Biochemist: What surface of the target does this nanobody cover?

Structural biologist: A row of strands and adjoining loops, mixing charged and hydrophobic side chains, on a leucine-rich repeat protein from Symmachiella macrocystis. Everything here is computational: the structures are modelled, and prediction rather than an assay decides each outcome.

Biochemist: The target sequence is: MDHDFQRVVSIEGSANHLRPAANHLRWLRNVEYVLLREATDEDLAYIGQFTELKILDLRYCEKITDTGLQHLLSLTKVEDLDLSETAVTFDGVRQLYVLHNLQRLDLGGLELNEAQRDELQQALPGCEVTRY

The starting nanobody, numbered sequentially rather than by an antibody scheme, is: QVQLQESGGGLVQAGGSLRLSCAVSGSSFFILDRDWYRQAPGKQRELVASLTSGGYAIYADSVKGRFTITRDNAKNTVYLQMNSLKPEDTAVYYCHALLYLRGSYRPYGRYWGQGTQVTVSS

Backbone model:
């Protein structure tokens, strides 16, 4: 039985623990789900190497800012991105408009006015933008 | 045909406790993430607690120290222990899970329960 197939498609844990192993992560294949806690903008550079990623959960990573989102633009297959309770702003979220496979974007904790919601809906029409 | 079923809601006095359960039924899945959300009348749904497959838990600030999310993987069940309940905890509580469905063309799916009412009286 291919245990690695069932386990390798997901990575979860603290970014503090992943950072020392970052050089070894690049040879992992078929990483489709990543959940990180305590991640910073710099940690996202390694996440940006997982080009098969489908789901990225960064809830409560309070040190992730608009700058870190630049590292996620290579994740062209990502369908589900949770940025709730991070330090991103609407301006940063606009960077994500290039992610055409995005089907769900969670922005809990980010206050959006009506115009901002309309812009998101127009830019990502196939994406459900949720706030929790 | 995955189904999520909540139980354990009800009426309780302020200061009391309740334990919510959510059983995930179906075949050929692996639970990647399990959450509790709540929605009070006239308010947006909000995350209450989340528990990853590896046991890493997150809580909303409003419930930290009072609520605990746990799991029983043998029963595919997630629990929410709610202590020191307050009237502002009154809401419908929803179970939510992210699953990997073995053998499916689209193996990642998000599923919601029907909700269970929690009412905290003063």
């Amino acid at each position: 039985m291919d245990h690695d197939f069932q386990r390798v498609v997901s990575i979860e844990g603290s970014a503090n623990h992943l950072r020392p192993a970052a050089n070894h992560l690049r040879w992992l294949r078929n990483v489709e789900y990543v959940l990180l806690r305590e991640a910073t903008d710099e940690d996202l550079a390694y996440i940006g190497q997982f080009t098969e990623l489908k789901i990225l959960d960064l809830r409560y990573c309070e040190k992730i800012t608009d700058t870190g989102l630049q590292h996620l633009l290579s994740l062209t297959k990502v369908e589900d991105l949770d940025l709730s309770e991070t330090a991103v702003t609407f301006d940063g979220v606009r960077q994500l408009y290039v992610l055409h496979n995005l089907q769900r974007l969670d922005l809990g904790g980010l206050e959006l006015n009506e115009a901002q919601r309309d812009e998101l809906q127009q830019a990502l029409p196939g994406c459900e933008v949720t706030r929790y | 045909q995955v189904q999520l079923q909540e139980s354990g809601g009800g009426l309780v006095q302020a200061g009391g406790s309740l334990r919510l359960s959510c059983a995930v039924s179906g075949s050929s899945f692996f639970i990647l993430d399990r959450d509790w959300y709540r929605q009070a009348p006239g308010k947006q749904r909000e995350l209450v607690a989340s528990l990853t497959s590896g046991g890493y838990a997150i809580y909303a600030d409003s419930v930290k120290g009072r609520f605990t999310i746990t799991r029983d993987n043998a029963k595919n069940t997630v629990y929410l222990q709610m202590n020191s309940l307050k009237p502002e905890d009154t809401a419908v509580y929803y179970c939510h899970a992210l699953l990997y469905l073995r053998g499916s063309y689209r193996p990642y799916g998000r599923y919601w329960g029907q909700g269970t009412q929690v009412t905290v009286s003063s």

Each variant is compared with the incumbent, the best design so far, and all swaps are in the binder. Take asparagine in place of Leu32, leucine in place of Thr52 and phenylalanine in place of Arg102. Leu32 rests against target Tyr33, Thr52 hydrogen-bonds to target Glu12 beside Leu35, and Arg102 has no stable partner. Should I prioritize this variant?

Structural biologist: No, predicted binding falls sharply, and no reliable complex emerges. Leucine cannot replace the threonine hydroxyl, and asparagine is less hydrophobic than leucine; either could matter.

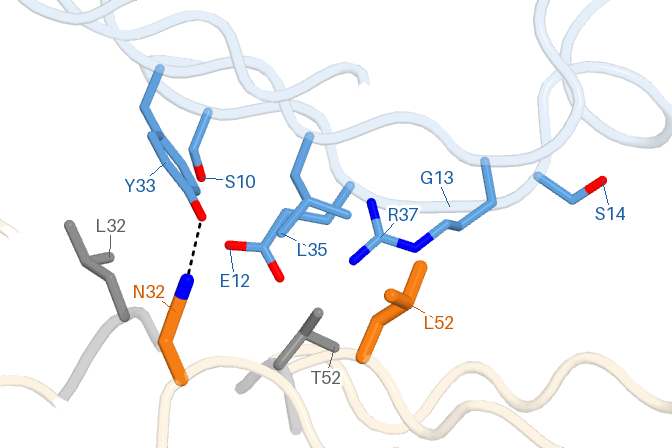
Leucine in place of Thr52 and asparagine in place of Leu32 near target Glu12, Tyr33 and Leu35, with old side chains gray, new ones orange and target residues blue. In every panel, a dashed line is a polar contact in that particular model; some don't hold up in repeat predictions, and the text doesn't count them.

Biochemist: Consider asparagine in place of Leu32, arginine in place of Asp35, phenylalanine in place of Ile58 and phenylalanine in place of Tyr108. On the target, Leu32 meets Tyr33, Asp35 salt-bridges Arg59, Ile58 touches Arg37 and Tyr60, and Tyr108 hydrogen-bonds to Glu32 alongside Lys54 and Ile55. Is stronger binding likely?

Structural biologist: No, it is predicted to be far weaker, with no convincing placement. Turning a salt bridge into facing positive charges is one suspect, and losing the tyrosine hydroxyl another.

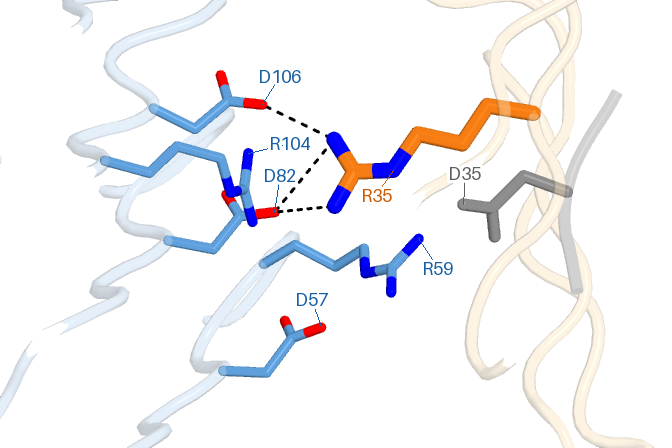
Arginine in place of Asp35, near target Asp57, Arg59 and Asp82.

Biochemist: Take tyrosine in place of Leu32, leucine in place of Tyr56, valine in place of Leu101 and glutamine in place of Gly109. The first two touch target Tyr33 and Arg37, respectively; the others lack lasting contacts. True or false: this favors binding.

Structural biologist: True, by prediction, and it becomes the incumbent. Tyr32 keeps the packing and adds a hydrogen bond to target Ser10, while Leu56 still meets target Arg37. Binder Arg45 gains target Tyr132, though binder Ser53 loses its bond to target Glu12. The added hydroxyl may help, but no swap is isolated.

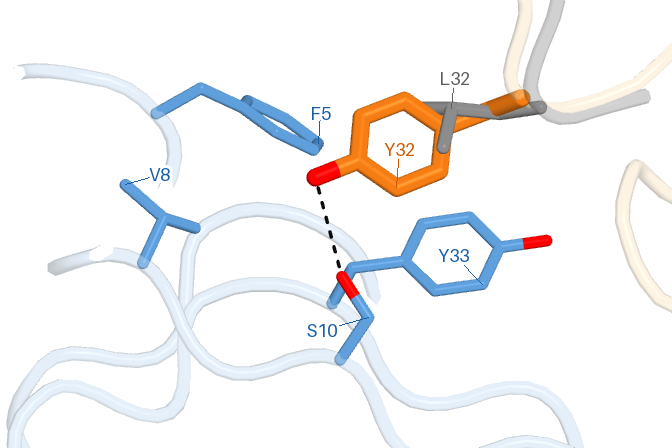
Tyrosine in place of Leu32, near target Ser10 and Tyr33.

Biochemist: Does isoleucine in place of Phe29, which has no regular target contact, strengthen the hold?

Structural biologist: No, modelled binding stays roughly where it was, so the incumbent stands. Isoleucine finds no steady partner either, probably explaining the tolerance, although some contacts elsewhere rearrange.

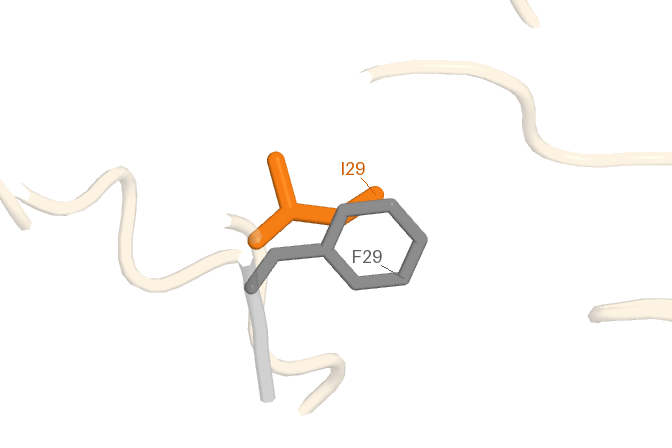
Isoleucine in place of Phe29, with no target residue close enough to draw.

Biochemist: Next come tyrosine in place of Gly55, lysine in place of Ile58 and lysine in place of Arg102. In the incumbent, Gly55 grazes target Glu12, Ile58 lies against target Arg59 and Tyr60, and Arg102 reaches target Asp2. Does the grip weaken or strengthen?

Structural biologist: It weakens in the prediction. Tyr55 only brushes target Glu12, Lys102 scarcely reaches target Asp2, and Lys58 lies against target Arg37 and Tyr60. A positive charge beside arginine may contribute.

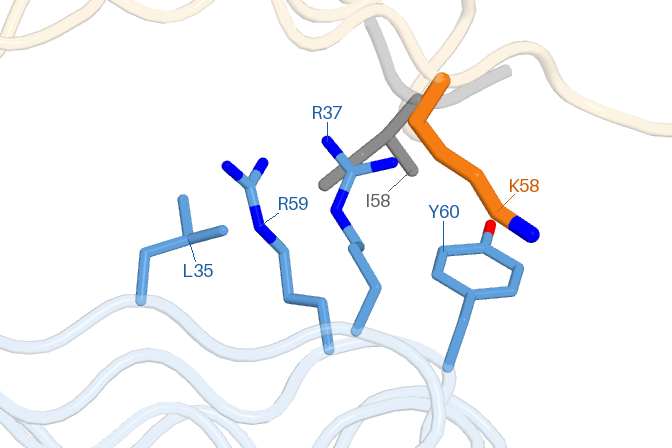
Lysine in place of Ile58, near target Arg37, Arg59 and Tyr60.

Biochemist: Should I prioritize threonine in place of Ser50, glycine in place of Ser53 and asparagine in place of Arg106? The serines skim target Arg59 and Glu12, respectively, and Arg106 hydrogen-bonds to target Gln103.

Structural biologist: No, expected binding drops steeply and the pose becomes uncertain. Asparagine may be too short to reach target Gln103, and glycine may loosen CDR2, but the cause is unresolved.

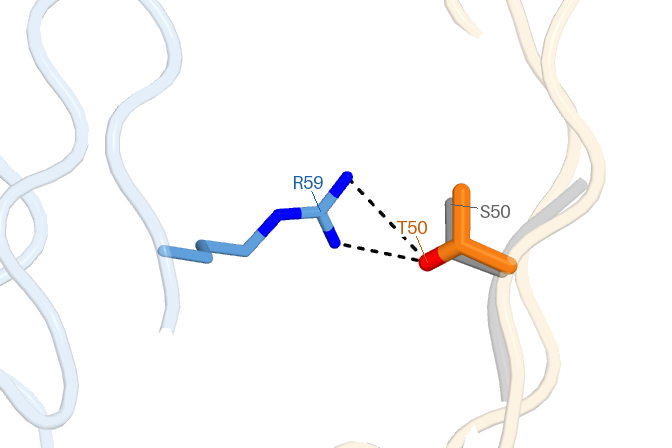
Threonine in place of Ser50, near target Arg59.

Biochemist: What about aspartate in place of Gly55, glycine in place of Leu56 and leucine in place of Tyr100? These currently graze target Glu12, touch target Arg37 and touch target Phe5, respectively. Are they likely to strengthen binding?

Structural biologist: No, the prediction is weaker binding. Leu100 still meets target Phe5, but positions 55 and 56 lose contact, and binder Tyr37 leaves target Tyr132. Lost packing, or an acid near target Glu12, could be responsible.

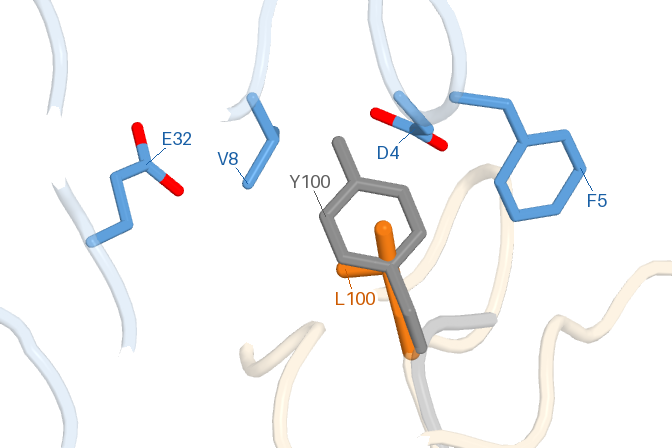
Leucine in place of Tyr100, near target Phe5 and Val8.

Biochemist: Take tyrosine in place of Phe30, glycine in place of Ser53, tyrosine in place of Leu56 and phenylalanine in place of Arg110. On the target, the first three meet Phe5, Glu12 (lightly) and Arg37; Arg110 salt-bridges Asp80 while lying against the like-charged Arg104. True or false: binding benefits.

Structural biologist: False; predicted binding suffers greatly, with no dependable pose. The starting design accommodates Tyr56, so suspicion falls more on the others, particularly the lost salt bridge.

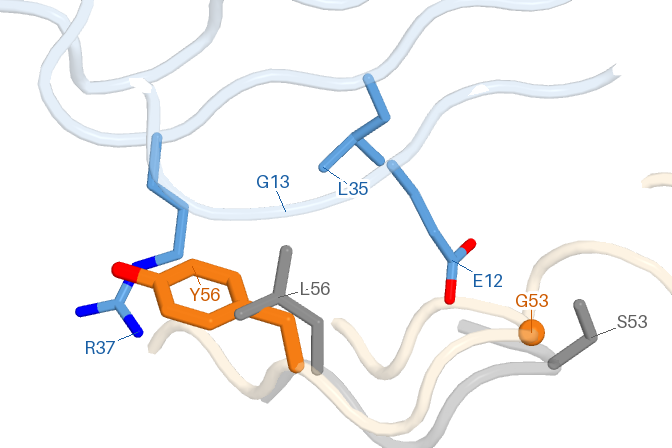
Tyrosine in place of Leu56 and glycine in place of Ser53, laid onto the earlier pose near target Glu12 and Arg37.

Biochemist: Do valine in place of Leu98, proline in place of Arg102 and serine in place of Arg110 strengthen the hold? Leu98 nestles against target Tyr33 and Ile55, Arg102 touches target Asp2, and Arg110 pairs with target Asp80.

Structural biologist: No, computed binding gets much weaker, and the binder has no clear position. Shorter side chains may forfeit both hydrophobic packing and charge pairing, while proline could distort CDR3.

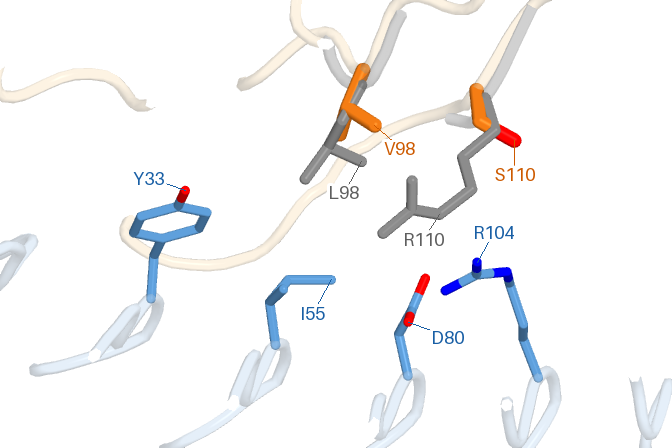
Serine in place of Arg110 and valine in place of Leu98, laid onto the earlier pose near target Tyr33, Ile55 and Asp80.

Biochemist: Consider tryptophan in place of Tyr32, valine in place of Thr52, serine in place of Leu56 and tyrosine in place of Arg110. The old residues engage target Ser10 and Tyr33, Glu12 and Leu35, Arg37, and Asp80, respectively. Weaker grip or stronger?

Structural biologist: Far weaker, as predicted, with no trustworthy complex. Two hydrogen-bonding hydroxyls and a positive charge disappear together, so the blame cannot be apportioned.

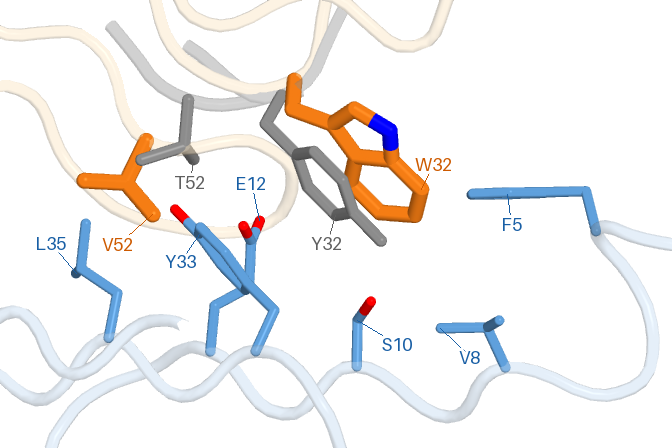
Tryptophan in place of Tyr32 and valine in place of Thr52, laid onto the earlier pose near target Ser10, Glu12 and Tyr33.

Biochemist: Should I prioritize glutamate in place of Phe30, which leans on target Phe5?

Structural biologist: There is no particular reason to; predicted binding is about unchanged, and the incumbent stays. Glutamate gives up the contact, suggesting that this aromatic pairing contributes little.

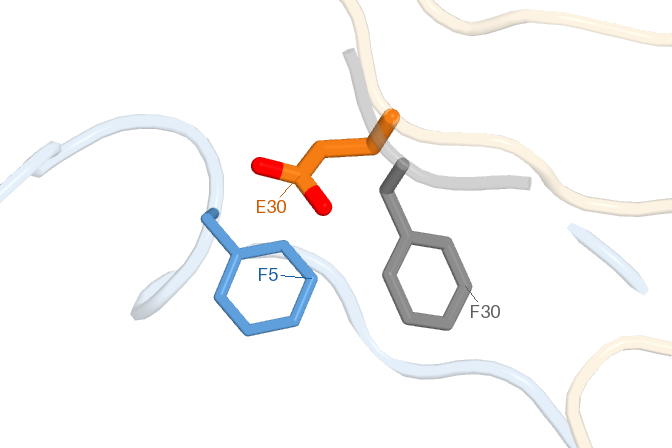
Glutamate in place of Phe30, near target Phe5.

Biochemist: Take phenylalanine in place of Ser28, glutamate in place of Phe30 and valine in place of Asp33. Ser28 has no steady partner, Phe30 touches target Phe5, and Asp33 sits near target Asp57. Is binding likely to strengthen?

Structural biologist: Yes, the prediction improves, making this the incumbent. Phe28 and Glu30 hold no steady contacts, while Val33 brushes target Tyr33, Leu35 and Arg59. Binder Tyr37 trades target Tyr132 for a hydrogen bond to Arg59, and binder Tyr32 loses its bond to target Ser10. Glu30 alone is neutral, so relief of the repulsion between aspartates is plausible, though Phe28 could contribute.

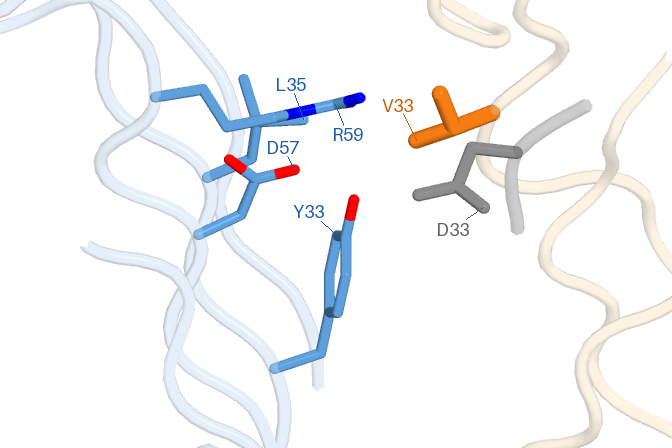
Valine in place of Asp33, near target Tyr33, Leu35, Asp57 and Arg59.

Biochemist: Now serine in place of Asp35, alanine in place of Leu98 and glycine in place of Arg110, whose target partners include Arg59, Tyr33 and Ile55, and Asp80, respectively. True or false: this favors binding.

Structural biologist: False; it is predicted to disfavor binding heavily, leaving no credible pose. Removing two salt bridges and a hydrophobic contact probably leaves too little support.

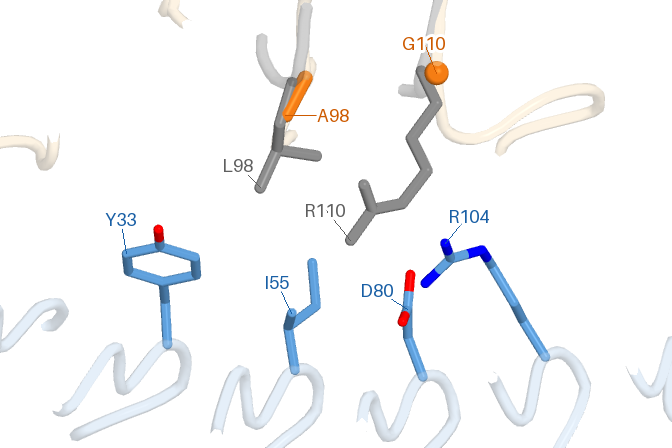
Glycine in place of Arg110 and alanine in place of Leu98, laid onto the earlier pose near target Tyr33, Ile55 and Asp80.

Biochemist: Does arginine in place of Leu98, against target Tyr33 and Ile55, strengthen the hold?

Structural biologist: No, modelled binding gets much weaker. The pose shifts, and arginine forms salt bridges with target Asp57 and Asp82 while approaching the like-charged Arg59. Those bridges apparently cannot compensate for leucine's packing.

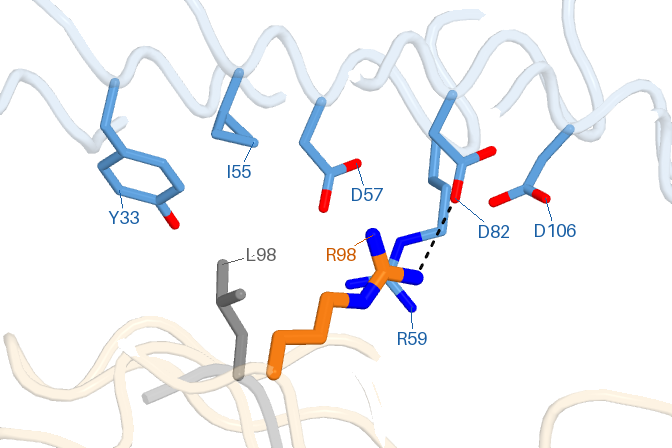
Arginine in place of Leu98, near target Tyr33, Ile55, Asp57 and Asp82.

Biochemist: Thr52 hydrogen-bonds to target Glu12 and touches Leu35. Does serine in place of Thr52 weaken or strengthen the grip?

Structural biologist: It strengthens the predicted grip, giving a new incumbent. Serine keeps the hydrogen bond but sheds the packing. Binder Ser53 regains its bond to target Glu12, and binder Arg45 meets target Tyr132 again. Dropping the methyl group may let CDR2 settle better around the glutamate.

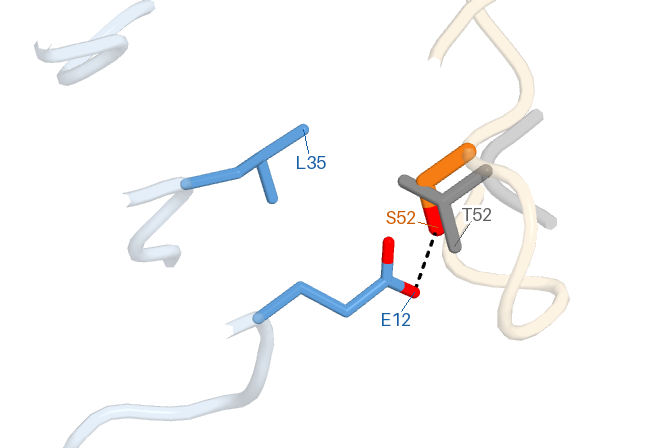
Serine in place of Thr52, near target Glu12 and Leu35.

Biochemist: Should I prioritize asparagine in place of Ser52, threonine in place of Arg106 and asparagine in place of Arg110? The old residues bond to target Glu12, Gln103 and Asp80, respectively.

Structural biologist: No, predicted binding falls a long way, without a settled pose. The replacements are polar, but may lack the geometry, reach or charge those partners need.

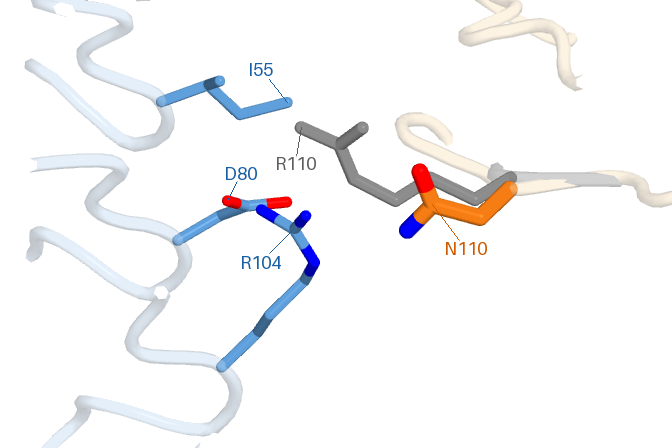
Asparagine in place of Arg110, laid onto the earlier pose near target Ile55, Asp80 and Arg104.

Biochemist: Which design is best overall?

Structural biologist: The one carrying Phe28, Glu30, Tyr32, Val33, Ser52, Leu56, Val101 and Gln109. It is predicted to bind far better than the start, with a confidently modelled interface.

Its sequence is: QVQLQESGGGLVQAGGSLRLSCAVSGSFFEIYVRDWYRQAPGKQRELVASLSSGGLAIYADSVKGRFTITRDNAKNTVYLQMNSLKPEDTAVYYCHALLYVRGSYRPYQRYWGQGTQVTVSS

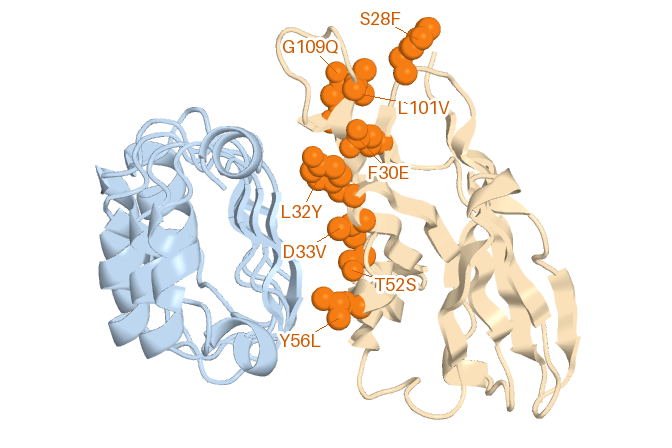
The final complex, with the target pale blue, the binder pale orange and side chains that differ from the start as orange spheres.

Biochemist: What does this target want from a binder?

Structural biologist: The predictions favor small hydrogen-bond donors around target Glu12, supplied by binder Ser52, Ser53 and the Gly54 backbone. Target Arg59 takes an acid at binder position 35, supported by hydroxyls at 37 and 50. Hydrophobic packing comes from binder Leu98 against target Tyr33 and Ile55, Tyr32 against target Tyr33, and Leu47 and Ile58 against target Tyr60. Binder Tyr108 and Arg106 bond to target Glu32 and Gln103.

They also favor keeping binder Arg110 opposite target Asp80: every variant replacing it fares far worse, though it never changes alone. Binder positions 29 and 30 look tolerant. Avoid arginine at binder position 98 and, more tentatively, an acid at 33, larger side chains at 52 and positive charges at 35 or 58.